The target was BolA-like protein 3 from Heterotrichida, possibly just one domain of it. The site lay where its N-terminal helices and their connecting loop met the edge of a β-strand, offering a binder hydrophobic side chains, scattered charges and exposed backbone.

The target sequence: MALRIFRLVRSFSIELRVIEKIKKNLDDNAKIDVVDLSGGCGAMLQIKVSSDKFKGLTVVQQHRLVNKCIEGEDLHGFRLETSSLS

The starting binder, a nanobody of 122 residues: QVQLVESGGGLVQAGASLRLSCAASGSISISSDIYMGWYRQAPGKQRELVAAINLNTGATNYADSVKGRFTISRDRAKNMVYLQMNSLKPEDTAVYYCNFLAVSPNRVIDSWGQGTQVTVSS

Structure prediction before any mutation:
């Protein structure tokens, strides 16, 4: 029941699709915050991801992991902010 | 950013009760549709939904395995949820994670707690 409700909500927007891909391909426990900076057009996203999978990685390596997770989305632009969970 | 603080886990005998709490704090938009709930993960198993509640409406959902034994409730003013776990069984042993999902027209926040261990011994 709850899973089906979440699936309906999660398939509705680009923000939710990005979150789903990061959870599936990187870390199901990640803290994720996605904001559409383009006023709802989806042309520019701010993507913040905190994950224990980033522990010991440089910022470049962290961003590479996130980019790989979302490479299937046709995003015109996005900004990444990554951190390890403390 | 949303911070989640979980509490209430522990070691108990089969048949006992526990109450888990999860408080969400930080920048939370009043206009967001907010879902909070509990997932659990036992060693070697995939994470599964236990119970969820919509903070705005009070609508609830439960996994079949916990219906009648677990009750999720909310304190909307404090952005808190509680999971009352009665008639605990050894198969309820897992790490329990609080989840916070806020959805608004231009933003989605999906956040997780650090987890709290629940161990039920026979």
């Amino acid at each position: 029941m709850a899973l089906r409700i979440f699936r309906l909500v999660r398939s509705f927007s680009i923000e939710l699709r990005v979150i789903e891909k990061i959870k599936k391909n990187l870390d199901d426990n990640a803290k994720i915050d996605v904001v559409d900076l383009s006023g709802g057009c989806g042309a520019m996203l701010q993507i913040k991801v905190s994950s224990d999978k980033f522990k010991g990685l440089t910022v470049v390596q962290q961003h590479r992991l996130v980019n790989k997770c979302i490479e299937g989305e046709d995003l015109h632009g996005f900004r990444l902010e990554t951190s390890s969970l403390s | 950013q949303v911070q989640l603080v979980e509490s209430g886990g522990g070691l108990v005998q089969a048949g006992a009760s526990l109450r888990l709490s999860c408080a969400a704090s930080g920048s939370i938009s009043i206009s967001s549709d907010i879902y909070m709930g509990w997932y659990r993960q036992a060693p070697g198993k995939q994470r599964e939904l236990v119970a969820a509640i919509n903070l705005n409406t009070g609508a609830t959902n439960y996994a079949d395995s916990v219906k009648g034994r677990f009750t999720i409730s909310r304190d909307r003013a404090k952005n808190m949820v509680y999971l009352q776990m009665n008639s605990l069984k050894p198969e309820d042993t897992a790490v329990y994670y609080c989840n916070f999902l806020a959805v608004s027209p231009n933003r989605v926040i999906d956040s997780w707690g650090q987890g709290t261990q629940v161990t039920v011994s026979s």

Numbering runs sequentially along each chain and follows no antibody scheme. All structures and binding effects here are model predictions, and experiments might show something different.

At the start, the nanobody's CDR3 ran along the target strand, pairing backbone to backbone with Ile32, Val34 and Asp36, while CDR1 and CDR2 lay against the target's N-terminal region. Each trial was built on the best design so far, the template, and compared with it.

The first trial put aspartate in place of Gly58, a CDR2 residue with no steady target contact. The predicted hold on the target loosened. The variant had no reliable pose, and the contacts offered no explanation, though glycine may have allowed a loop shape less accessible to aspartate.

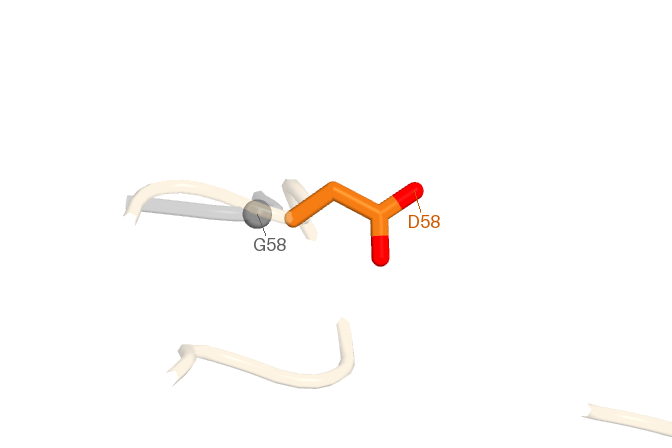
Aspartate in place of Gly58, with no target residue near enough to draw; close-ups show the old side chain in gray, the new in orange and target residues in blue. Dashes in these pictures mark polar contacts in a single prediction; the text follows the consensus of the predictions, so the two can differ.

Trial 2 placed serine at Arg107 in CDR3, where the arginine formed a salt bridge with the target's Asp33 and lay against its Val35. The modelled interface was worse than the template's, and the binder could not be placed with confidence. Serine presumably lacked both the charge and the reach for those interactions.

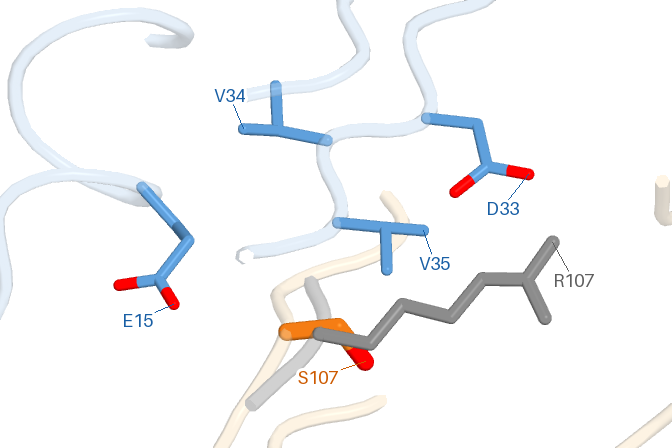
Serine in place of Arg107, overlaid on the template's pose, with target Glu15, Asp33, Val34 and Val35.

Trial 3 combined leucine in place of Arg107 with glycine in place of Asp110. Arg107 paired with the target's Asp33, while Asp110 touched Ile19, formed a salt bridge with Lys23 and bonded through its backbone to Ile32. This binder was predicted to grip worse, and no dependable pose emerged. Losing the charge pairs or making the strand more flexible could have been responsible, but the mutations' effects could not be separated.

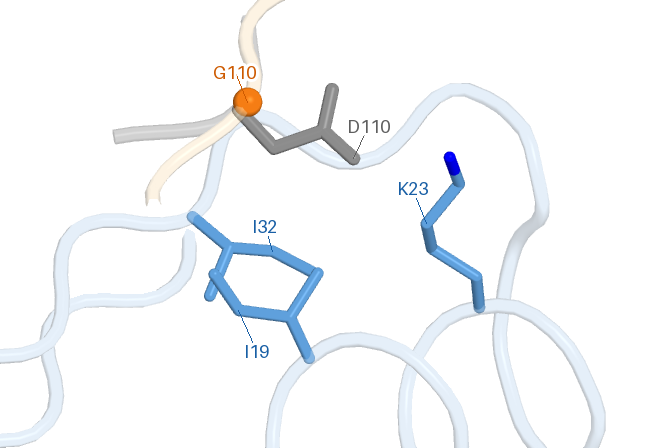
Glycine in place of Asp110, overlaid on the template's pose, with target Ile19, Lys23 and Ile32.

Trial 4 put methionine in place of Asn61 and threonine in place of Val108. Asn61, in CDR2, touched the target's Met1 and Ala2; Val108, in CDR3, rested against Glu15, Leu16 and Ile19 and paired with the backbone of Val34. Predicted affinity fell. With an uncertain pose and two changes at once, neither could be singled out.

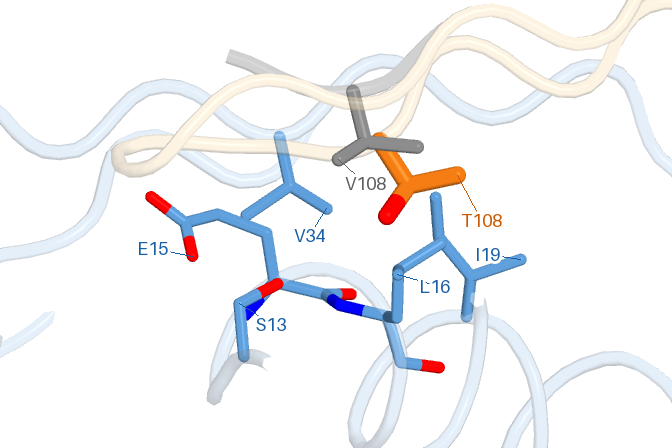
Threonine in place of Val108, overlaid on the template's pose, with target Glu15, Leu16, Ile19 and Val34.

In trial 5, isoleucine replaced the binder's own Asp33, a CDR1 residue with no lasting contact with the target. The variant was predicted to be a poorer binder and had no convincing pose. No lost contact accounted for this, although a hydrophobic residue may have suited that part of the loop badly.

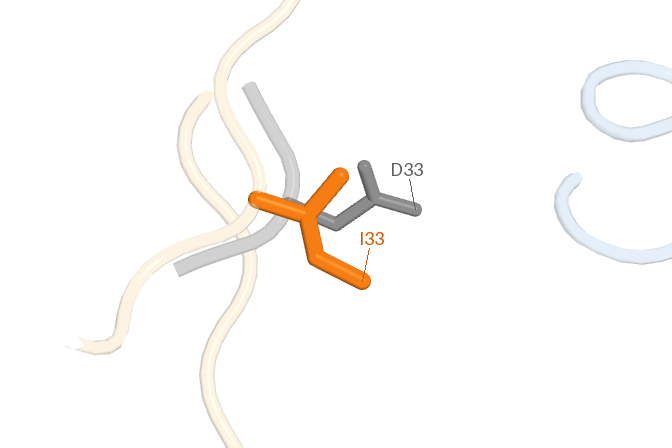
Isoleucine in place of the binder's Asp33, with no target residue near enough to draw.

Trial 6 put alanine in place of Leu101, the CDR3 residue that leaned on the target's Phe6. The computed hold became looser, and the binder's position was left unresolved. A methyl group was probably too small to cover the aromatic ring as leucine had.

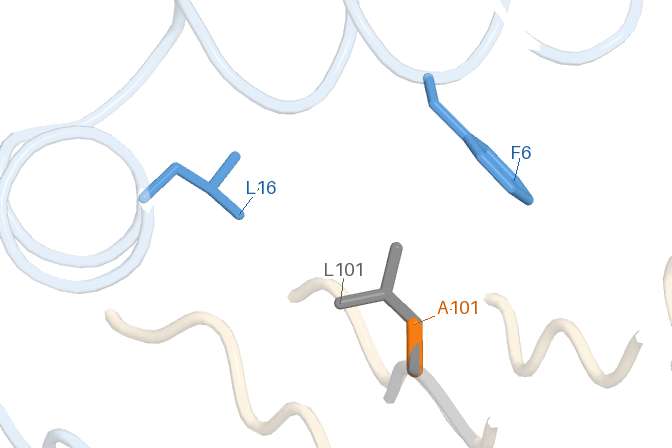
Alanine in place of Leu101, overlaid on the template's pose, with target Phe6 and Leu16.

Trial 7 made threonine in place of Val108 the only mutation, at the position facing the target's Glu15, Leu16 and Ile19. The predicted interface was worse, with no trustworthy pose. Threonine is shaped much like valine, so the likely cost was a hydroxyl beside hydrophobic side chains. This mutation alone could have accounted for trial 4, leaving the effect of methionine at 61 unknown.

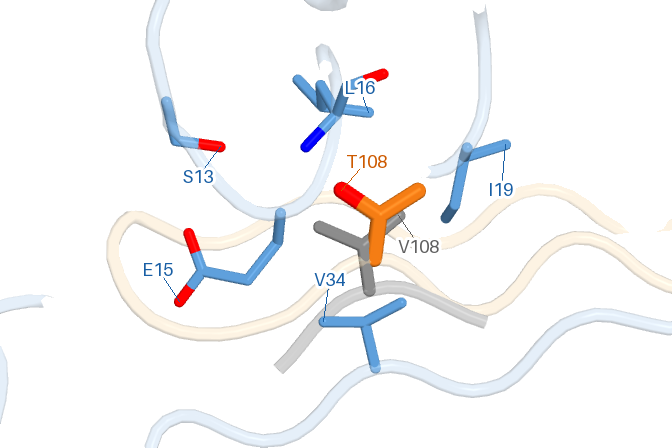
Threonine in place of Val108, overlaid on the template's pose, with target Ser13, Glu15, Leu16, Ile19 and Val34.

Trial 8 put methionine in place of Ile109, which sat in CDR3 against the target's Asp33. The binder was predicted to grip better, and this variant became the template. Methionine touched the same residue, so the contacts did not explain the gain; its flexible, unbranched chain may simply have settled more easily across the strand.

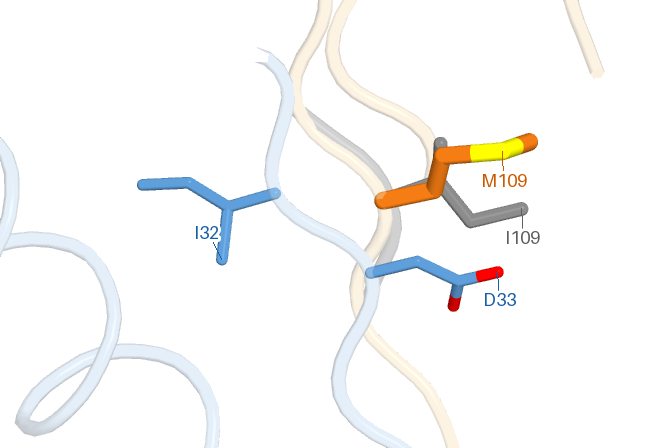
Methionine in place of Ile109, with target Ile32 and Asp33.

Trial 9 introduced tyrosine in place of Asp110, which had the salt bridge to the target's Lys23, a contact with Ile19 and the backbone bond to Ile32. Predicted affinity rose, and the mutation was carried forward. Tyrosine kept the backbone bond and lay against Ile19, Lys23 and Ile32, while the binder's Trp112 lost touch with Lys23. Covering these isoleucines and the aliphatic stem of the lysine was apparently worth more than the salt bridge.

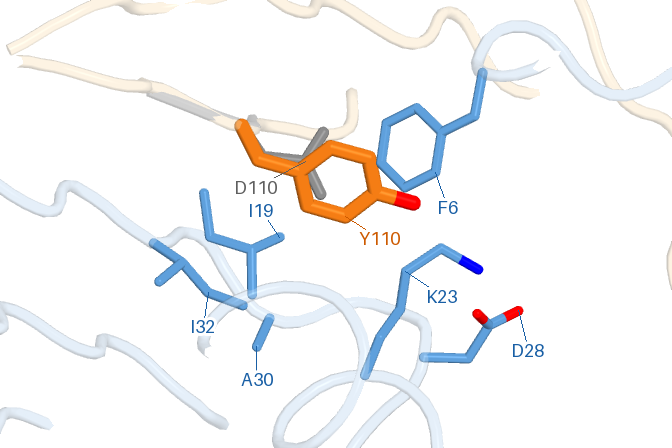
Tyrosine in place of Asp110, with target Phe6, Ile19, Lys23 and Ile32.

Trial 10 put isoleucine in place of Val103 in CDR3, which had touched the target's Val9 at the start but had no steady partner in this template. The variant was predicted to bind about as well, so valine stayed. Isoleucine reached Val9 and Leu16, and the binder's Tyr110 picked up the target's Leu3. Evidently, added contacts did not guarantee a better interface.

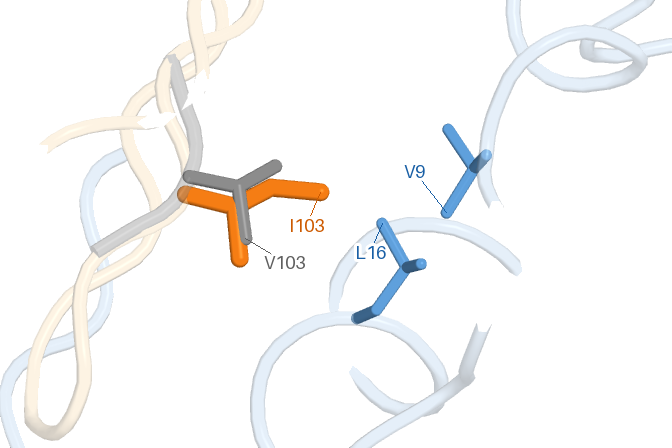
Isoleucine in place of Val103, with target Val9 and Leu16.

Trial 11 put phenylalanine in place of Arg107, still paired with the target's Asp33 and resting on its Val35. The predicted hold was far looser, and no reliable pose was found. Small polar, aliphatic and aromatic replacements had now all fared worse, the leucine alongside another mutation. All lacked the positive charge, suggesting that this salt bridge mattered.

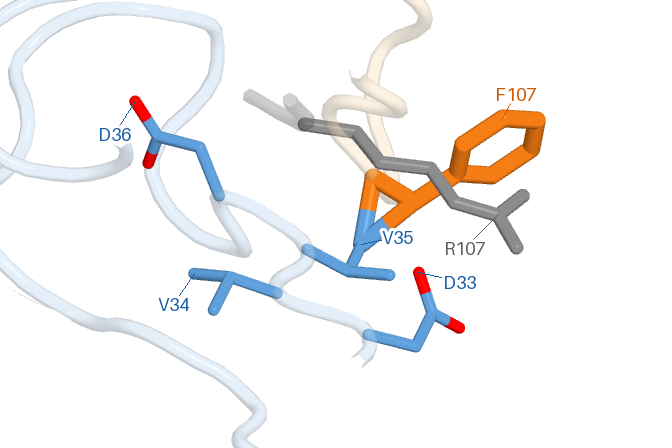
Phenylalanine in place of Arg107, with target Asp33, Val34, Val35 and Asp36.

In trial 12, alanine took the place of Val108, which touched the target's Glu15, Leu16 and Ile19. The modelled interface improved, and the variant became the template. Alanine kept the backbone bond to Val34 and the contact with Glu15, but no longer reached Leu16 or Ile19. The space between helix and strand may have been tight, so that a small nonpolar residue fitted more comfortably than branched valine or threonine.

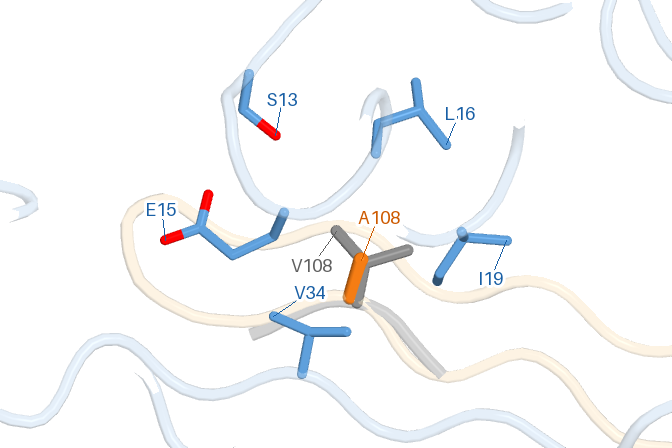
Alanine in place of Val108, with target Glu15, Leu16, Ile19 and Val34.

Trial 13 put lysine in place of Leu101, which by then touched both Phe6 and Leu16 of the target. The binder was predicted to grip far worse and could not be confidently positioned. Burying a charge in this hydrophobic patch was the probable cost. Together with the alanine result, this suggested a need for both bulk and nonpolar character.

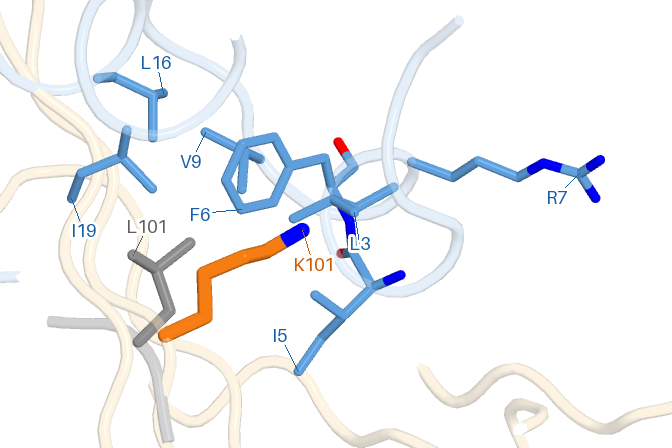
Lysine in place of Leu101, overlaid on the template's pose, with target Phe6, Val9, Leu16 and Ile19.

Trial 14 combined valine in place of Tyr35 with arginine in place of Asn106. In this template Tyr35, in CDR1, touched the target's Ile5, Leu8 and Val9, and Asn106, in CDR3, made a backbone bond with Asp36. Predicted affinity rose, and both mutations were carried forward. Valine kept the tyrosine's partners with less bulk. Arginine preserved the backbone bond, lay along Asp36, Gly39 and Gly40, and hydrogen-bonded to the backbone of Gly39. The binder's Asp33 also gained a salt bridge with the target's Arg10 and a hydrogen bond to its backbone. A longer reach at 106 or a closer approach of CDR1 could have helped, but neither mutation was tested alone.

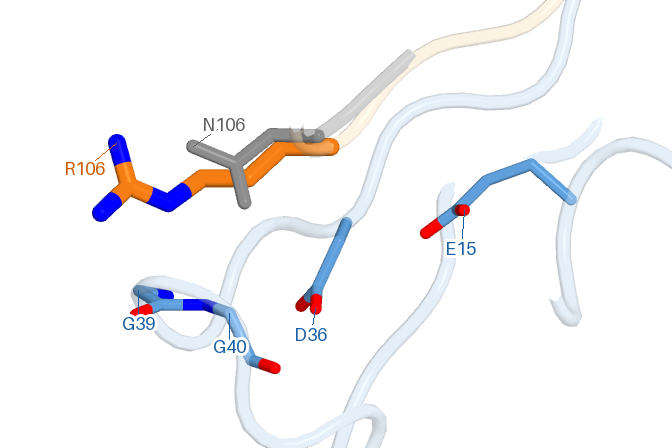
Arginine in place of Asn106, with target Glu15, Asp36, Gly39 and Gly40.

Trial 15 put valine back in place of Ala108, which touched the target's Glu15 and paired with Val34. The result was predicted to be a poorer binder, so alanine stayed. Valine regained Leu16 and Ile19, but other contacts shifted: the binder's Val35 lost Val9, its Val103 traded Leu16 for Val9, and its Arg106 lost Gly40 while gaining a hydrogen bond to the backbone of Asp36. As in trial 12, the larger side chain seemed to disturb the surrounding fit.

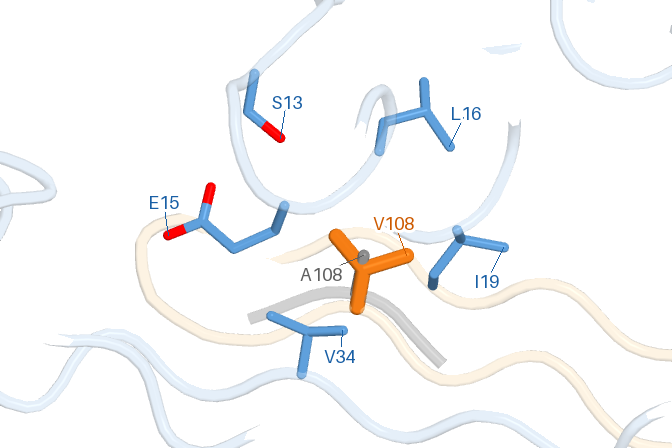
Valine in place of Ala108, with target Glu15, Leu16, Ile19 and Val34.

Trial 16 put lysine in place of Tyr110, whose ring now touched the target's Phe6, Ile19, Lys23 and Ile32. The computed hold was far looser. Lysine kept Ile19 and the backbone bond to Ile32, and hydrogen-bonded to the backbones of Asp28 and Ala30, but gave up the ring's other packing. Elsewhere the binder's Asn61 gained a bond to the backbone of Arg4, while its Val35, Thr57 and Leu101 lost Val9, Arg10 and Phe6, respectively. New polar bonds apparently could not replace the aromatic packing, and a positive charge near Lys23 may have added to the cost.

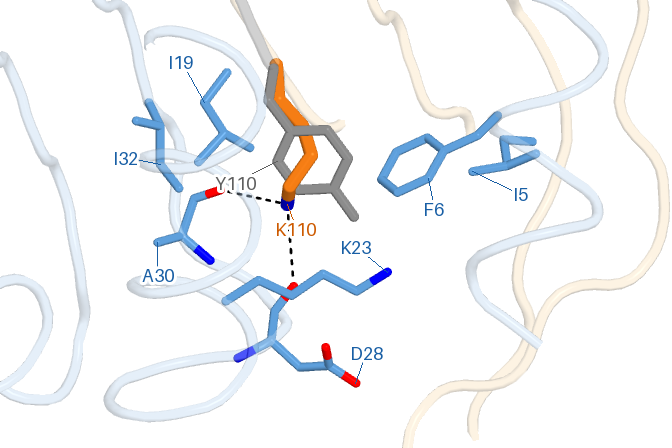
Lysine in place of Tyr110, with target Phe6, Ile19, Lys23, Asp28, Ala30 and Ile32.

Trial 17 combined lysine in place of Asn56 with methionine in place of Leu101. Asn56, in CDR2, touched the target's Arg10, and Leu101 met Phe6, Val9 and Leu16. The predicted interface was worse, and neither mutation was kept. Lysine brought a like charge close to Arg10. Methionine touched Ile5 and Phe6 but missed Val9 and Leu16, while the binder's Val35 lost Val9 and its Tyr110 lost Phe6. Repulsion, poorer packing or both could have been responsible.

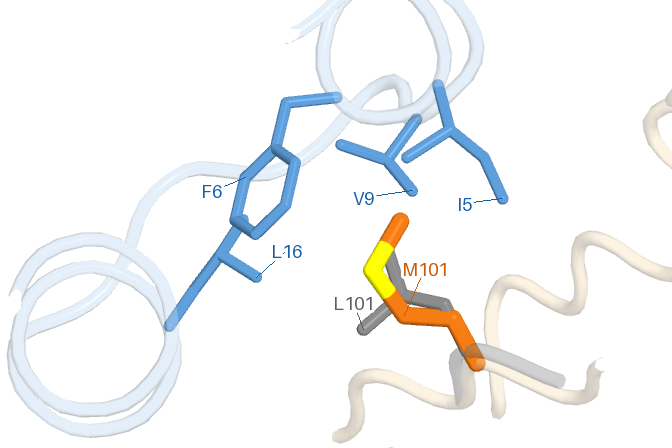
Methionine in place of Leu101, with target Ile5, Phe6, Val9 and Leu16.

The best design overall came from trial 14 and differed from the start by Val35, Arg106, Ala108, Met109 and Tyr110. It was predicted to bind far better than the starting nanobody, with a confidently modelled interface.

Its sequence: QVQLVESGGGLVQAGASLRLSCAASGSISISSDIVMGWYRQAPGKQRELVAAINLNTGATNYADSVKGRFTISRDRAKNMVYLQMNSLKPEDTAVYYCNFLAVSPRRAMYSWGQGTQVTVSS

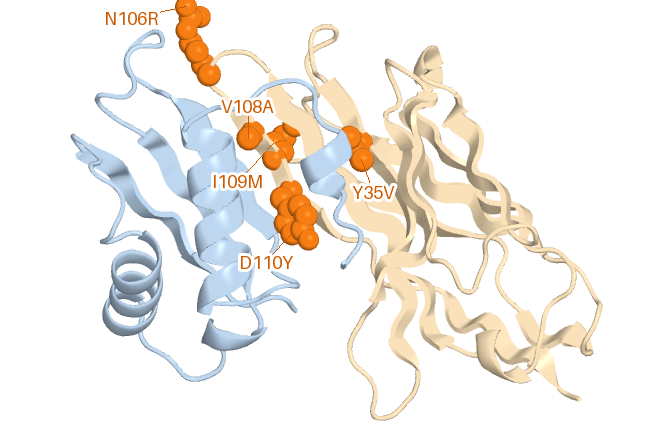
The final complex, with the target in pale blue, the binder in pale orange and side chains that differ from the start as orange spheres.

For this target, the predictions favored a CDR3 paired with the backbone of the target's Ile32, Val34 and Asp36, with particular side chains along it. They favored arginine at binder position 107 opposite the target's Asp33, a small nonpolar residue at 108 beside the helix, methionine over isoleucine at 109, and tyrosine at 110 covering Phe6, Ile19, Lys23 and Ile32. Leucine at 101 was preferred against the patch formed by the target's Phe6, Val9 and Leu16, while 103 accepted either valine or isoleucine. Valine at 35 and arginine at 106 were supported only as a pair. The binder's Gly58 was best left alone, as was its Asp33, which ended up paired with the target's Arg10.

The predictions argued against removing the charge at 107, placing a branched residue at 108, shrinking 101, or putting lysine at 101 or 110. Less certainly, they also disfavored a positive charge near the target's Arg10.